Side-chain swaps in a nanobody modelled against a Hymenobacter winged helix protein

The target was a conserved virulence factor B-like winged helix domain-containing protein from Hymenobacter, and the sequence used may represent only one domain of it.

Target sequence: MAQPAPGQRVTVYVYLDETTDRIVATAKWDRFLSEEPFPGQAGDEVKLFIAAETDLGYSAIVNGTHQGLLYYNEVFKPLRLGDTPTGYVRQVRPDGKLDISLQKLGYAEALDAAQVILDALRKANGSLPLSDKSEADDIYRRLGMSKKVFKKALGSLYKQGLVQLLPEQTRLVEGK

The binder was a nanobody (VHH) of 112 residues. Numbering runs sequentially along each chain rather than following an antibody scheme.

Starting nanobody: EVQLVESGGGLVQAGGSLRLSCVASGITLRNDILAWYRQPPGNERDWVATIQDGITYYADSVKGRFTVSRDNAKNTLYLQMNSLEPEDTATYYCWDGKYNIWGQGTLVTVSS

In silico complex, binder last:
């Protein structure tokens, strides 16, 4: 990284340089992450540290061990360097880096979202206070998915006869 | 041979405390990325905490209750677990992220 300008926020790694016995700060924090395979998998809930902005999105430290990329088009709220949001692994790339999202499930994973909705219904004795008219924040807080993913998954469950859609709630069809 | 060996697990009542140790042999833990994971019965393993030098990270479920630390002179990684809850019941593993080495695990059971 080139030298930062005054007032520019940068993430640094602070360590003791054993050759010089001096405390050193470096913006090359990625050199201090693990180069081994990520011990988790797609779908895992992870803790993010937002370490840098790049052309494609935020570069983040995942669980303090690995680097991940959170694309700008997957961010639904403002983020700042140093923020520590909860996120989810979308995929482990072949190069060992991670694609990350703030959403529990992505749009393309509607089938997995359907199972999340069913599991939530079963835990709630067959009824959730969510519908296709629910606010996105409520859906995310309860289920960890976007409203777009929720509506697609809900529609699939309805077509399969697994749920009833009511104005202010969703109910599991009995015997399902 | 290179080994990580966890100890300090056991049965504890809810609200209690335990300190887990992970002793390394055949390698030096000095500045390695080290982490604790746990595997609840019948579930996938979950990340708990990471330490590298003095920088620590915690899963939301344990933040404020657990503290990860290291003693380089003893080549040992620690996990201090306070205010234990039944949901903390699991086999706890240490992981060295420089060499991708796991310990064999130590069982923690938290009774209600």
């Amino acid at each position: 990284m080139a030298q930062p300008a005054p007032g520019q926020r940068v993430t640094v790694y602070v360590y003791l340089d054993e050759t010089t016995d001096r405390i050193v700060a470096t913006a090359k924090w990625d050199r201090f992450l693990s180069e081994e395979p990520f011990p988790g998998q797609a779908g895992d809930e992870v803790k993010l540290f937002i370490a840098a902005e790049t052309d494609l999105g935020y570069s983040a430290i995942v669980n303090g061990t690995h680097q991940g990329l959170l694309y700008y088009n997957e961010v639904f709220k403002p983020l700042r360097l140093g923020d520590t949001p909860t996120g989810y692994v979308r995929q482990v790339r072949p190069d060992g880096k991670l694609d990350i999202s703030l959403q529990k499930l992505g749009y393309a994973e509607a089938l997995d979202a359907a199972q999340v909705i069913l599991d939530a219904l079963r835990k709630a004795n067959g009824s959730l206070p969510l519908s296709d008219k629910s606010e996105a924040d409520d859906i995310y807080r309860r289920l960890g998915m976007s409203k777009k993913v929720f509506k697609k998954a809900l529609g699939s469950l309805y077509k399969q006869g697994l749920v009833q859609l009511l104005p202010e709630q969703t109910r599991l069809v009995e015997g399902k | 041979e290179v080994q990580l060996v966890e100890s300090g697990g056991g049965l504890v009542q809810a609200g209690g405390s335990l300190r887990l140790s992970c002793v390394a042999s055949g390698i030096t833990l000095r500045n390695d990325i080290l982490a604790w994971y746990r595997q609840p019965p019948g579930n996938e393993r979950d990340w708990v905490a990471t330490i590298q030098d003095g920088i620590t990270y915690y899963a939301d479920s344990v933040k404020g209750r657990f503290t990860v630390s290291r003693d380089n002179a003893k080549n040992t990684l620690y996990l201090q677990m306070n205010s234990l809850e039944p949901e903390d019941t699991a086999t706890y593993y240490c992981w060295d992220g420089k060499y991708n080495i796991w310990g064999q695990g130590t069982l923690v059971t938290v009774s209600s």

The site on the target comprised helical Phe32, the loop from Leu33 to Gln41, and a neighbouring surface of strands and a short loop, including Lys47, Phe49 and the stretch from Ile61 to His66. The nanobody met it with all three CDR loops and several framework residues. All structures and effects on binding were computed, not measured, and reflect how a structure prediction model judged the interface. Each step was made on the best design so far and compared with it.

Step 1 combined K98H and N100K in CDR3, where Lys98 had grazed target Glu36 and Asn100 had packed against it. The pair was predicted to weaken binding greatly. No reliable pose emerged, so the fault could not be assigned to either swap. Placing a lysine near a glutamate was evidently no guarantee of a gain.

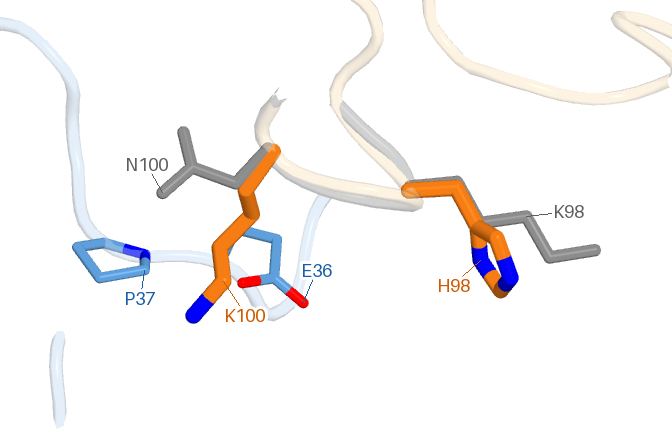
K98H and N100K overlaid on the earlier pose near target Glu36 and Pro37, with old side chains in gray, new ones in orange and target residues in blue. Dashes in these pictures mark polar contacts in a single prediction; the text counts only contacts that most of the models share.

Step 2 was G97Q, at a CDR3 glycine whose backbone had hydrogen-bonded to target Ser34. Predicted binding fell sharply, and the variant could not be placed with confidence. Glycine takes up little room and allows unusual backbone angles, and either property may have let the loop approach Ser34.

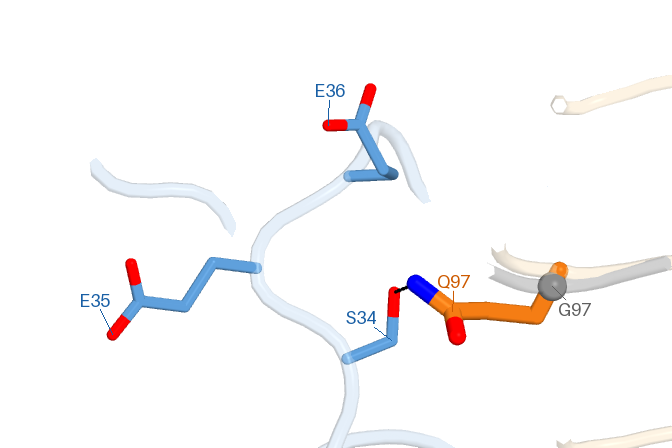
G97Q beside target Ser34, Glu35 and Glu36.

Step 3 paired R30L in CDR1 with G97L. Arg30 had formed a salt bridge with target Glu18, while Gly97 supplied the bond to Ser34. Together the swaps were predicted to weaken binding severely, leaving no trustworthy pose. Leucine cannot form a salt bridge, but that loss could not be separated from the added bulk at position 97.

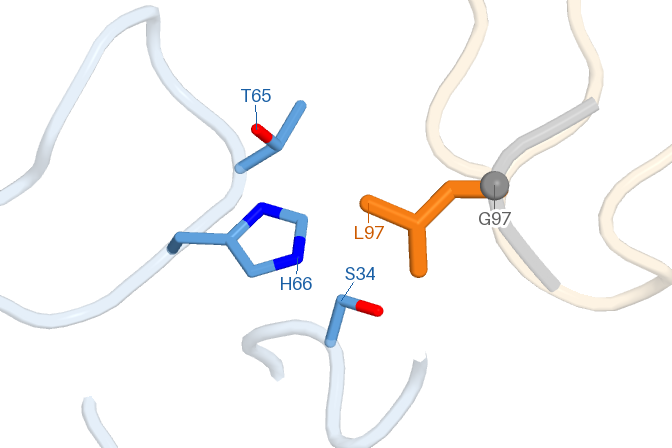
G97L with target Ser34, Thr65 and His66.

Step 4 made G97L alone, again replacing the glycine bonded to target Ser34. A large predicted loss followed, with no dependable pose. This swap was therefore damaging even with Arg30 intact. Since polar glutamine and nonpolar leucine fared alike, size or backbone shape probably mattered more than polarity.

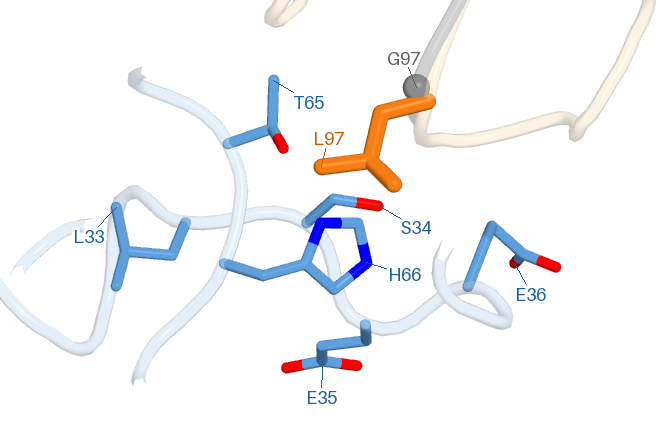
G97L overlaid on the earlier pose near target Leu33 to Glu36, Thr65 and His66.

Step 5 introduced T50Y in CDR2. Thr50 had hydrogen-bonded to the backbone of target Asn63 and packed against Gly64 and Thr65. The swap was predicted to weaken binding greatly, and the model found no convincing arrangement. Threonine holds its hydroxyl close to the main chain, whereas tyrosine carries it beyond a ring that was probably too large for so close an approach.

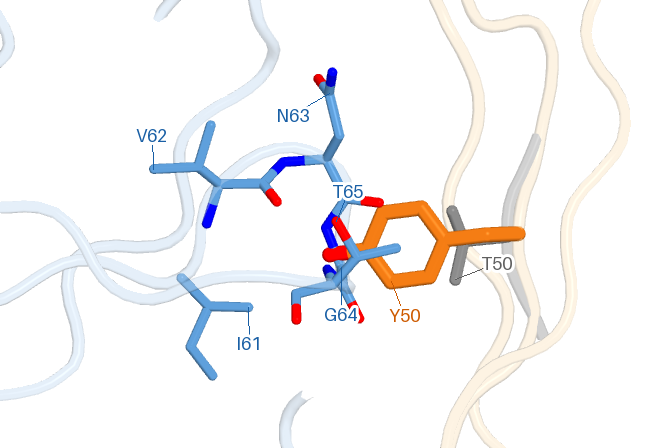
T50Y overlaid on the earlier pose beside target Ile61 to Thr65.

Step 6 joined I33M in CDR1 with N100R. Ile33 had rested on target Leu33, Ser34 and Thr65, and Asn100 on Glu36. Binding was predicted to be much weaker, and the pose was unresolved. As in step 1, a long basic residue at position 100 accompanied the loss, although replacing compact isoleucine with flexible methionine could equally have contributed.

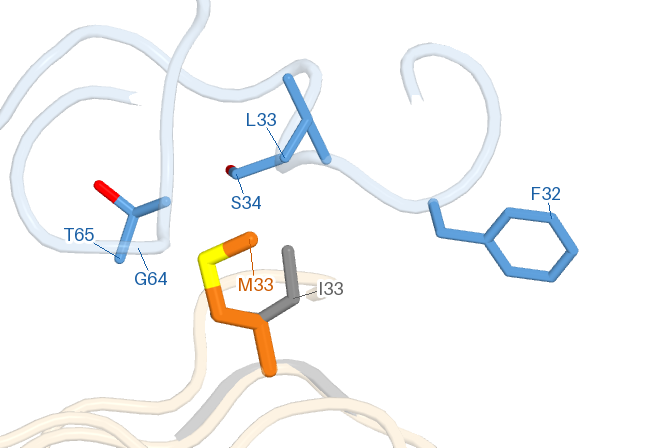
I33M overlaid on the earlier pose near target Phe32, Leu33, Ser34 and Thr65.

Step 7 combined Q52W in CDR2 with W95L in CDR3. Gln52 had packed against target Tyr13 and Phe32 and hydrogen-bonded to the Phe32 backbone, while Trp95 had covered Pro39, Thr65 and His66. The predicted weakening was large, and no credible pose remained. Crowding at position 52 and the loss of a broad ring bridging two target segments at position 95 were both plausible causes.

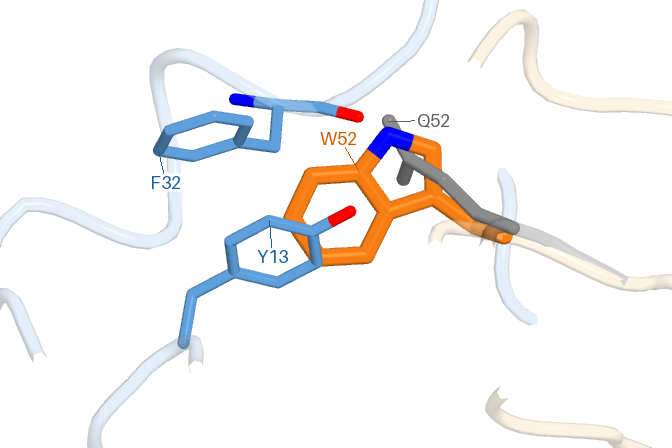
Q52W overlaid on the earlier pose beside target Tyr13 and Phe32.

Step 8 tested G97A, adding just a methyl group to the residue bonded to target Ser34. This was predicted to weaken binding, though less than glutamine or leucine had. The pose was again uncertain, but the milder penalty fitted a position where cost rose with bulk.

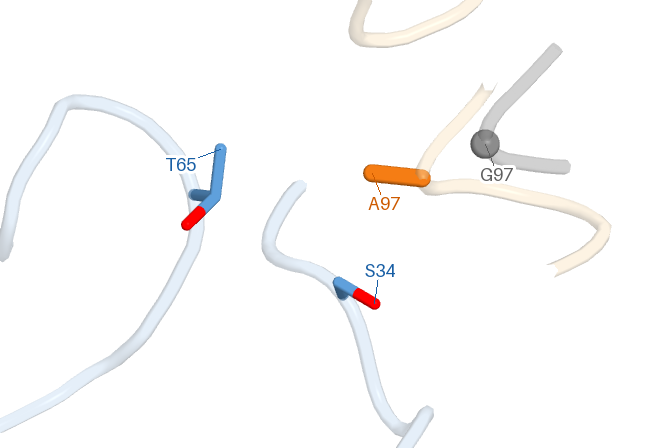
G97A near target Ser34 and Thr65.

Step 9 was I33L, at the CDR1 residue lying on target Leu33, Ser34 and Thr65. Predicted binding was essentially unchanged, and the swap was not kept. The new leucine still packed on Ser34 and Thr65 but no longer on target Leu33, suggesting that a similarly sized aliphatic side chain could do the same job.

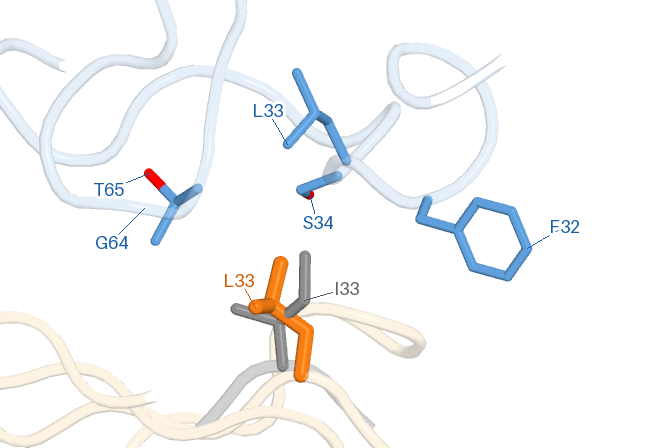
I33L among target Phe32, Leu33, Ser34, Gly64 and Thr65.

Step 10 brought together I33E and G97A, altering both the isoleucine on target Leu33, Ser34 and Thr65 and the glycine bonded to Ser34. The combination was predicted to weaken binding greatly and gave no reliable pose. The loss exceeded that of G97A alone, so the glutamate probably added a penalty, perhaps by burying a charge against uncharged residues.

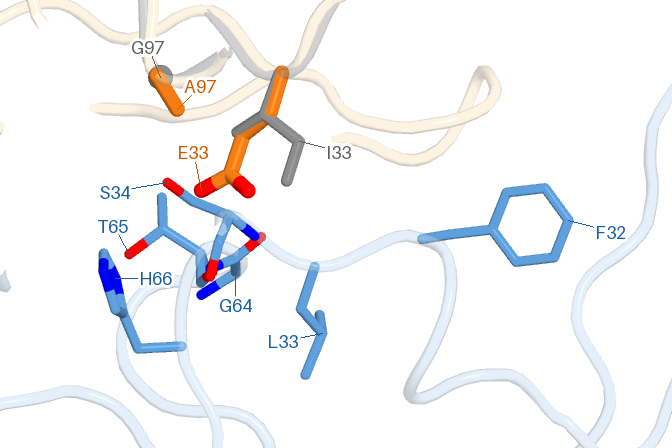
I33E and G97A overlaid on the earlier pose near target Phe32 to Ser34 and Gly64 to His66.

Step 11 made Y57F and Y58F in CDR2. Tyr57 had packed against target Ile61, Asn63 and Gly64, whereas Tyr58 had only brushed Lys47. The pair was predicted to strengthen binding and replaced the starting nanobody as the best design so far. Phe57 now lay against target Phe49 and Gly64, while Phe58 remained peripheral. Binder Trp47 gained a hydrogen bond to the target Asn63 backbone, and Gln52 lost its bond to Phe32. Removing a hydroxyl may have let ring 57 settle on a nonpolar patch, although this step did not separate the two swaps.

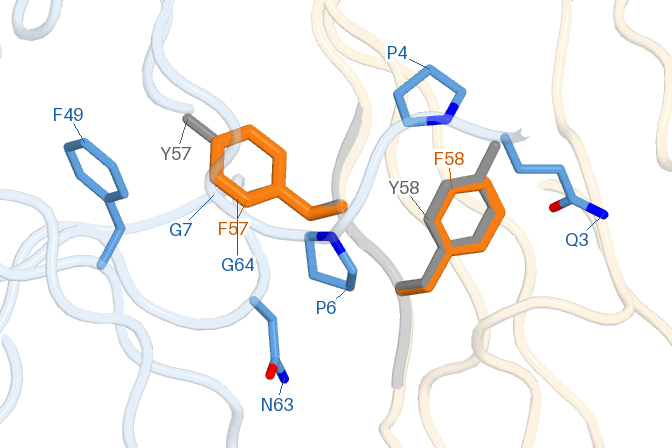
Y57F and Y58F, with the old binder overlaid on the new pose, near target Phe49, Asn63 and Gly64.

Step 12 paired D53G with F57L in CDR2. Asp53 had packed on target Tyr13, and Phe57 on Phe49 and Gly64. There was no appreciable change in predicted binding, and neither swap was retained. The pose shifted, with Gly53 only skimming Tyr13 and Leu57 only skimming Asn63 and Gly64. Binder Gln52 regained its bond to target Phe32 and Trp95 packed on His66, while Trp47 lost its bond to Asn63. These gains may have offset the thinner packing.

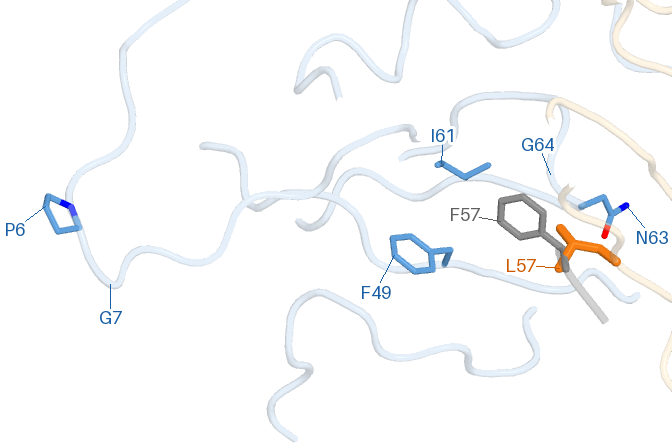
F57L near target Phe49, Ile61, Asn63 and Gly64.

Step 13 introduced Q52L. In the best design so far, Gln52 had packed on target Phe32 without hydrogen-bonding to it. The swap was predicted to strengthen binding and was carried forward with Y57F and Y58F. Leu52 kept the Phe32 contact, and a shift in pose brought binder Phe57 onto target Ile61 and Trp95 onto His66. Binder Asp60 also moved away from the like charge of target Glu45. Leucine probably suited the aromatic surface better than an amide lacking a bonding partner.

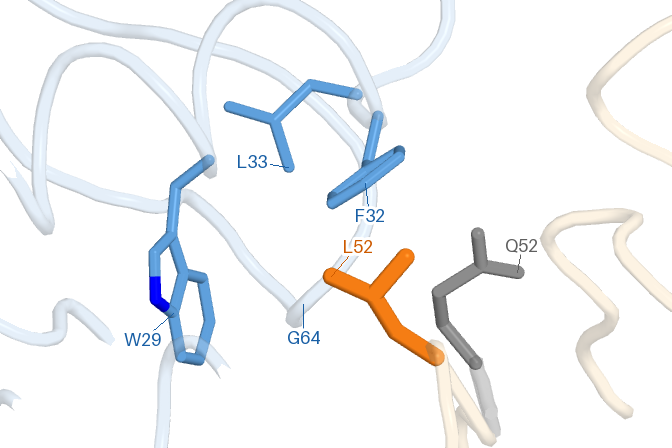
Q52L beside target Trp29, Phe32, Leu33 and Gly64.

Step 14 tried G97A in this new background, where Gly97 still bonded to target Ser34. Binding was again predicted to weaken, so glycine stayed. Ala97 kept the backbone bond. Elsewhere, binder Ile55 reached target Tyr15 and binder Lys63 formed a salt bridge with Glu18, while binder Glu44 lost both a hydrogen bond to target Gln41 and an unfavourable approach to Asp44. These contacts did not clearly explain the loss, though the methyl group may have strained the loop.

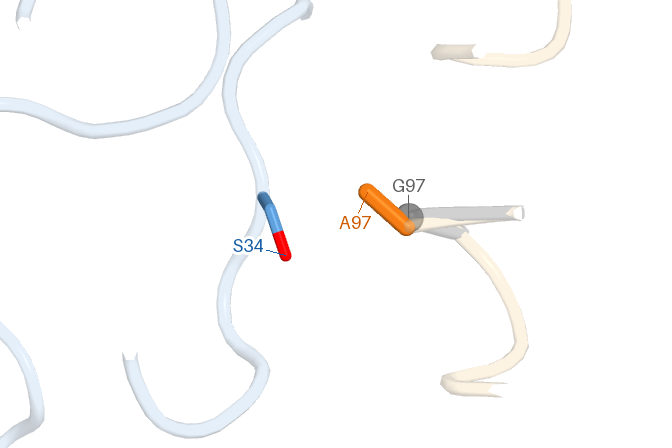
G97A, with the old binder overlaid on the new pose, beside target Ser34.

Step 15 combined F58Y with Y99D in CDR3. Phe58 had made only glancing contact with target Lys47, as had Tyr99 with Glu36. Predicted binding stayed about level, and the pair was set aside. Both new residues remained marginal, and binder Asp60 again approached target Glu45. Tolerance of tyrosine at position 58 hinted that the gain in step 11 had come mainly from position 57.

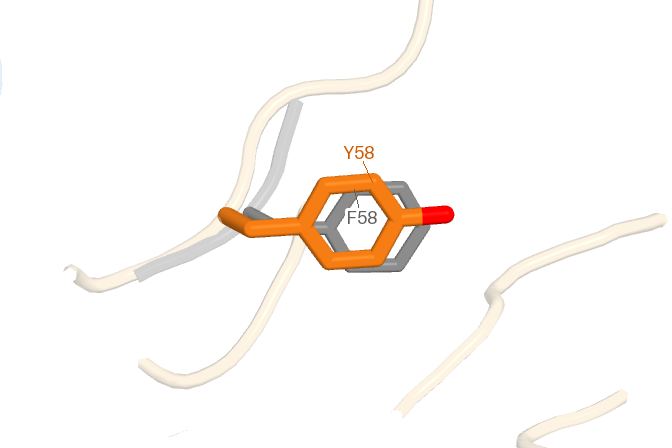
F58Y, with no target residue close enough to be drawn.

Step 16 coupled Y99D with N100G, replacing the tyrosine that brushed target Glu36 and the asparagine that packed on it. The swaps were predicted to leave binding much the same and were not adopted. Both new residues only grazed Glu36. In a shifted pose, binder Asp60 neared target Glu45, and binder Glu44 left target Gln41 and Asp44. This part of CDR3 seemed to contribute little, even accepting an acid near a glutamate.

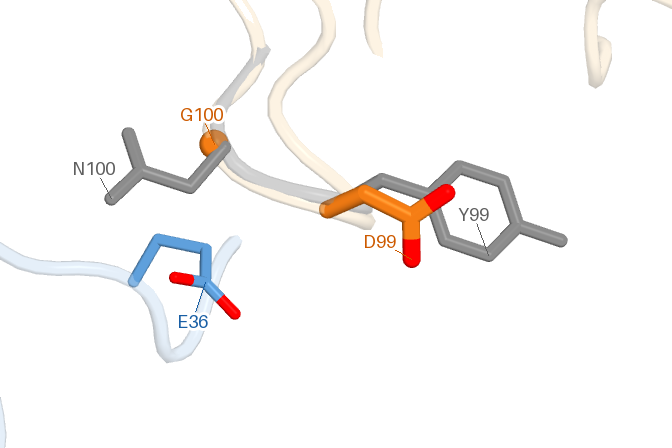
Y99D and N100G, with the old binder overlaid on the new pose, near target Glu36.

Step 17 made N100G alone, removing the side chain that packed on target Glu36. The predicted effect was negligible, and Asn100 was retained. Gly100 scarcely reached Glu36, indicating that this packing was dispensable.

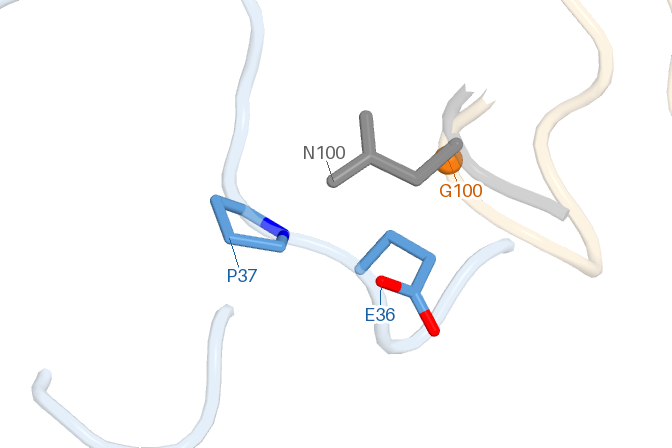
N100G beside target Glu36 and Pro37.

Step 18 was F57Y, returning a hydroxyl to the ring that lay on target Phe49, Ile61 and Gly64. It was predicted to weaken binding greatly and was discarded. Tyr57 hydrogen-bonded to target Tyr13 and still touched Gly64, but lost Phe49 and Ile61. The hydroxyl probably drew the ring off the nonpolar patch, at a cost the new bond did not repay. Tyrosine had been compatible with the starting pose, so the size of the penalty may have depended on the other swaps.

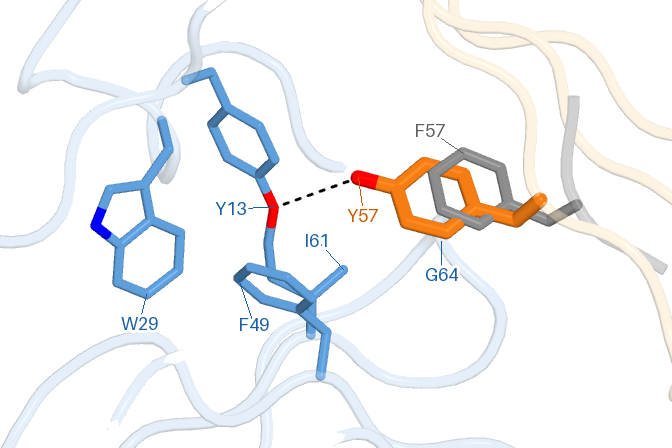
F57Y among target Tyr13, Trp29, Phe49, Ile61 and Gly64.

The best design overall came from step 13 and carried Q52L, Y57F and Y58F. It was predicted to bind far more strongly than the starting nanobody, although its modelled interface was only moderately confident.

Final nanobody: EVQLVESGGGLVQAGGSLRLSCVASGITLRNDILAWYRQPPGNERDWVATILDGITFFADSVKGRFTVSRDNAKNTLYLQMNSLEPEDTATYYCWDGKYNIWGQGTLVTVSS

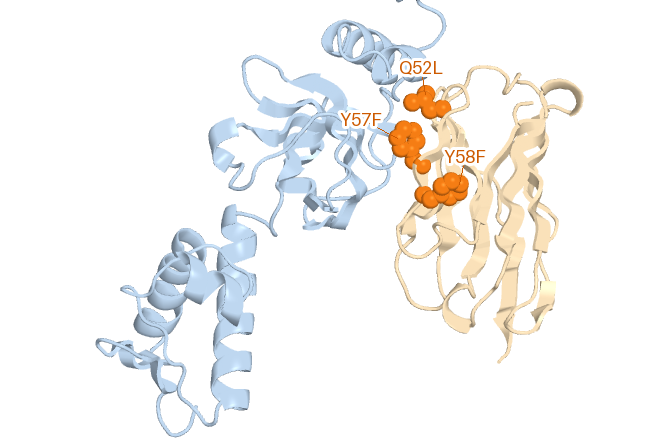
The final complex, with the target in pale blue, the binder in pale orange and side chains that differ from the start as orange spheres.

For this target, the predictions favoured nonpolar CDR2 side chains: leucine at binder position 52 against target Phe32, and phenylalanine at 57 against Phe49, Ile61 and Gly64, with leucine at 57 tolerated alongside D53G. They also favoured close approaches through small residues, with binder Thr50 bonding to the target Asn63 backbone and Gly97 to Ser34, and a medium aliphatic residue at binder position 33 over target Thr65. Binder Tyr37, Trp95 and Trp102 gathered around target Pro39, Trp47 lay on Lys47 and Asn63, and Asp60 paired with Lys47, but none of these was tested alone. Binder positions 58 and 99 appeared permissive, and 100 could lose its side chain. The predictions argued against enlarging Gly97, a bulky ring at 50, a hydroxyl on ring 57 and probably an acid at 33. Long basic residues at 100 also warranted caution, although they were tried only with other swaps.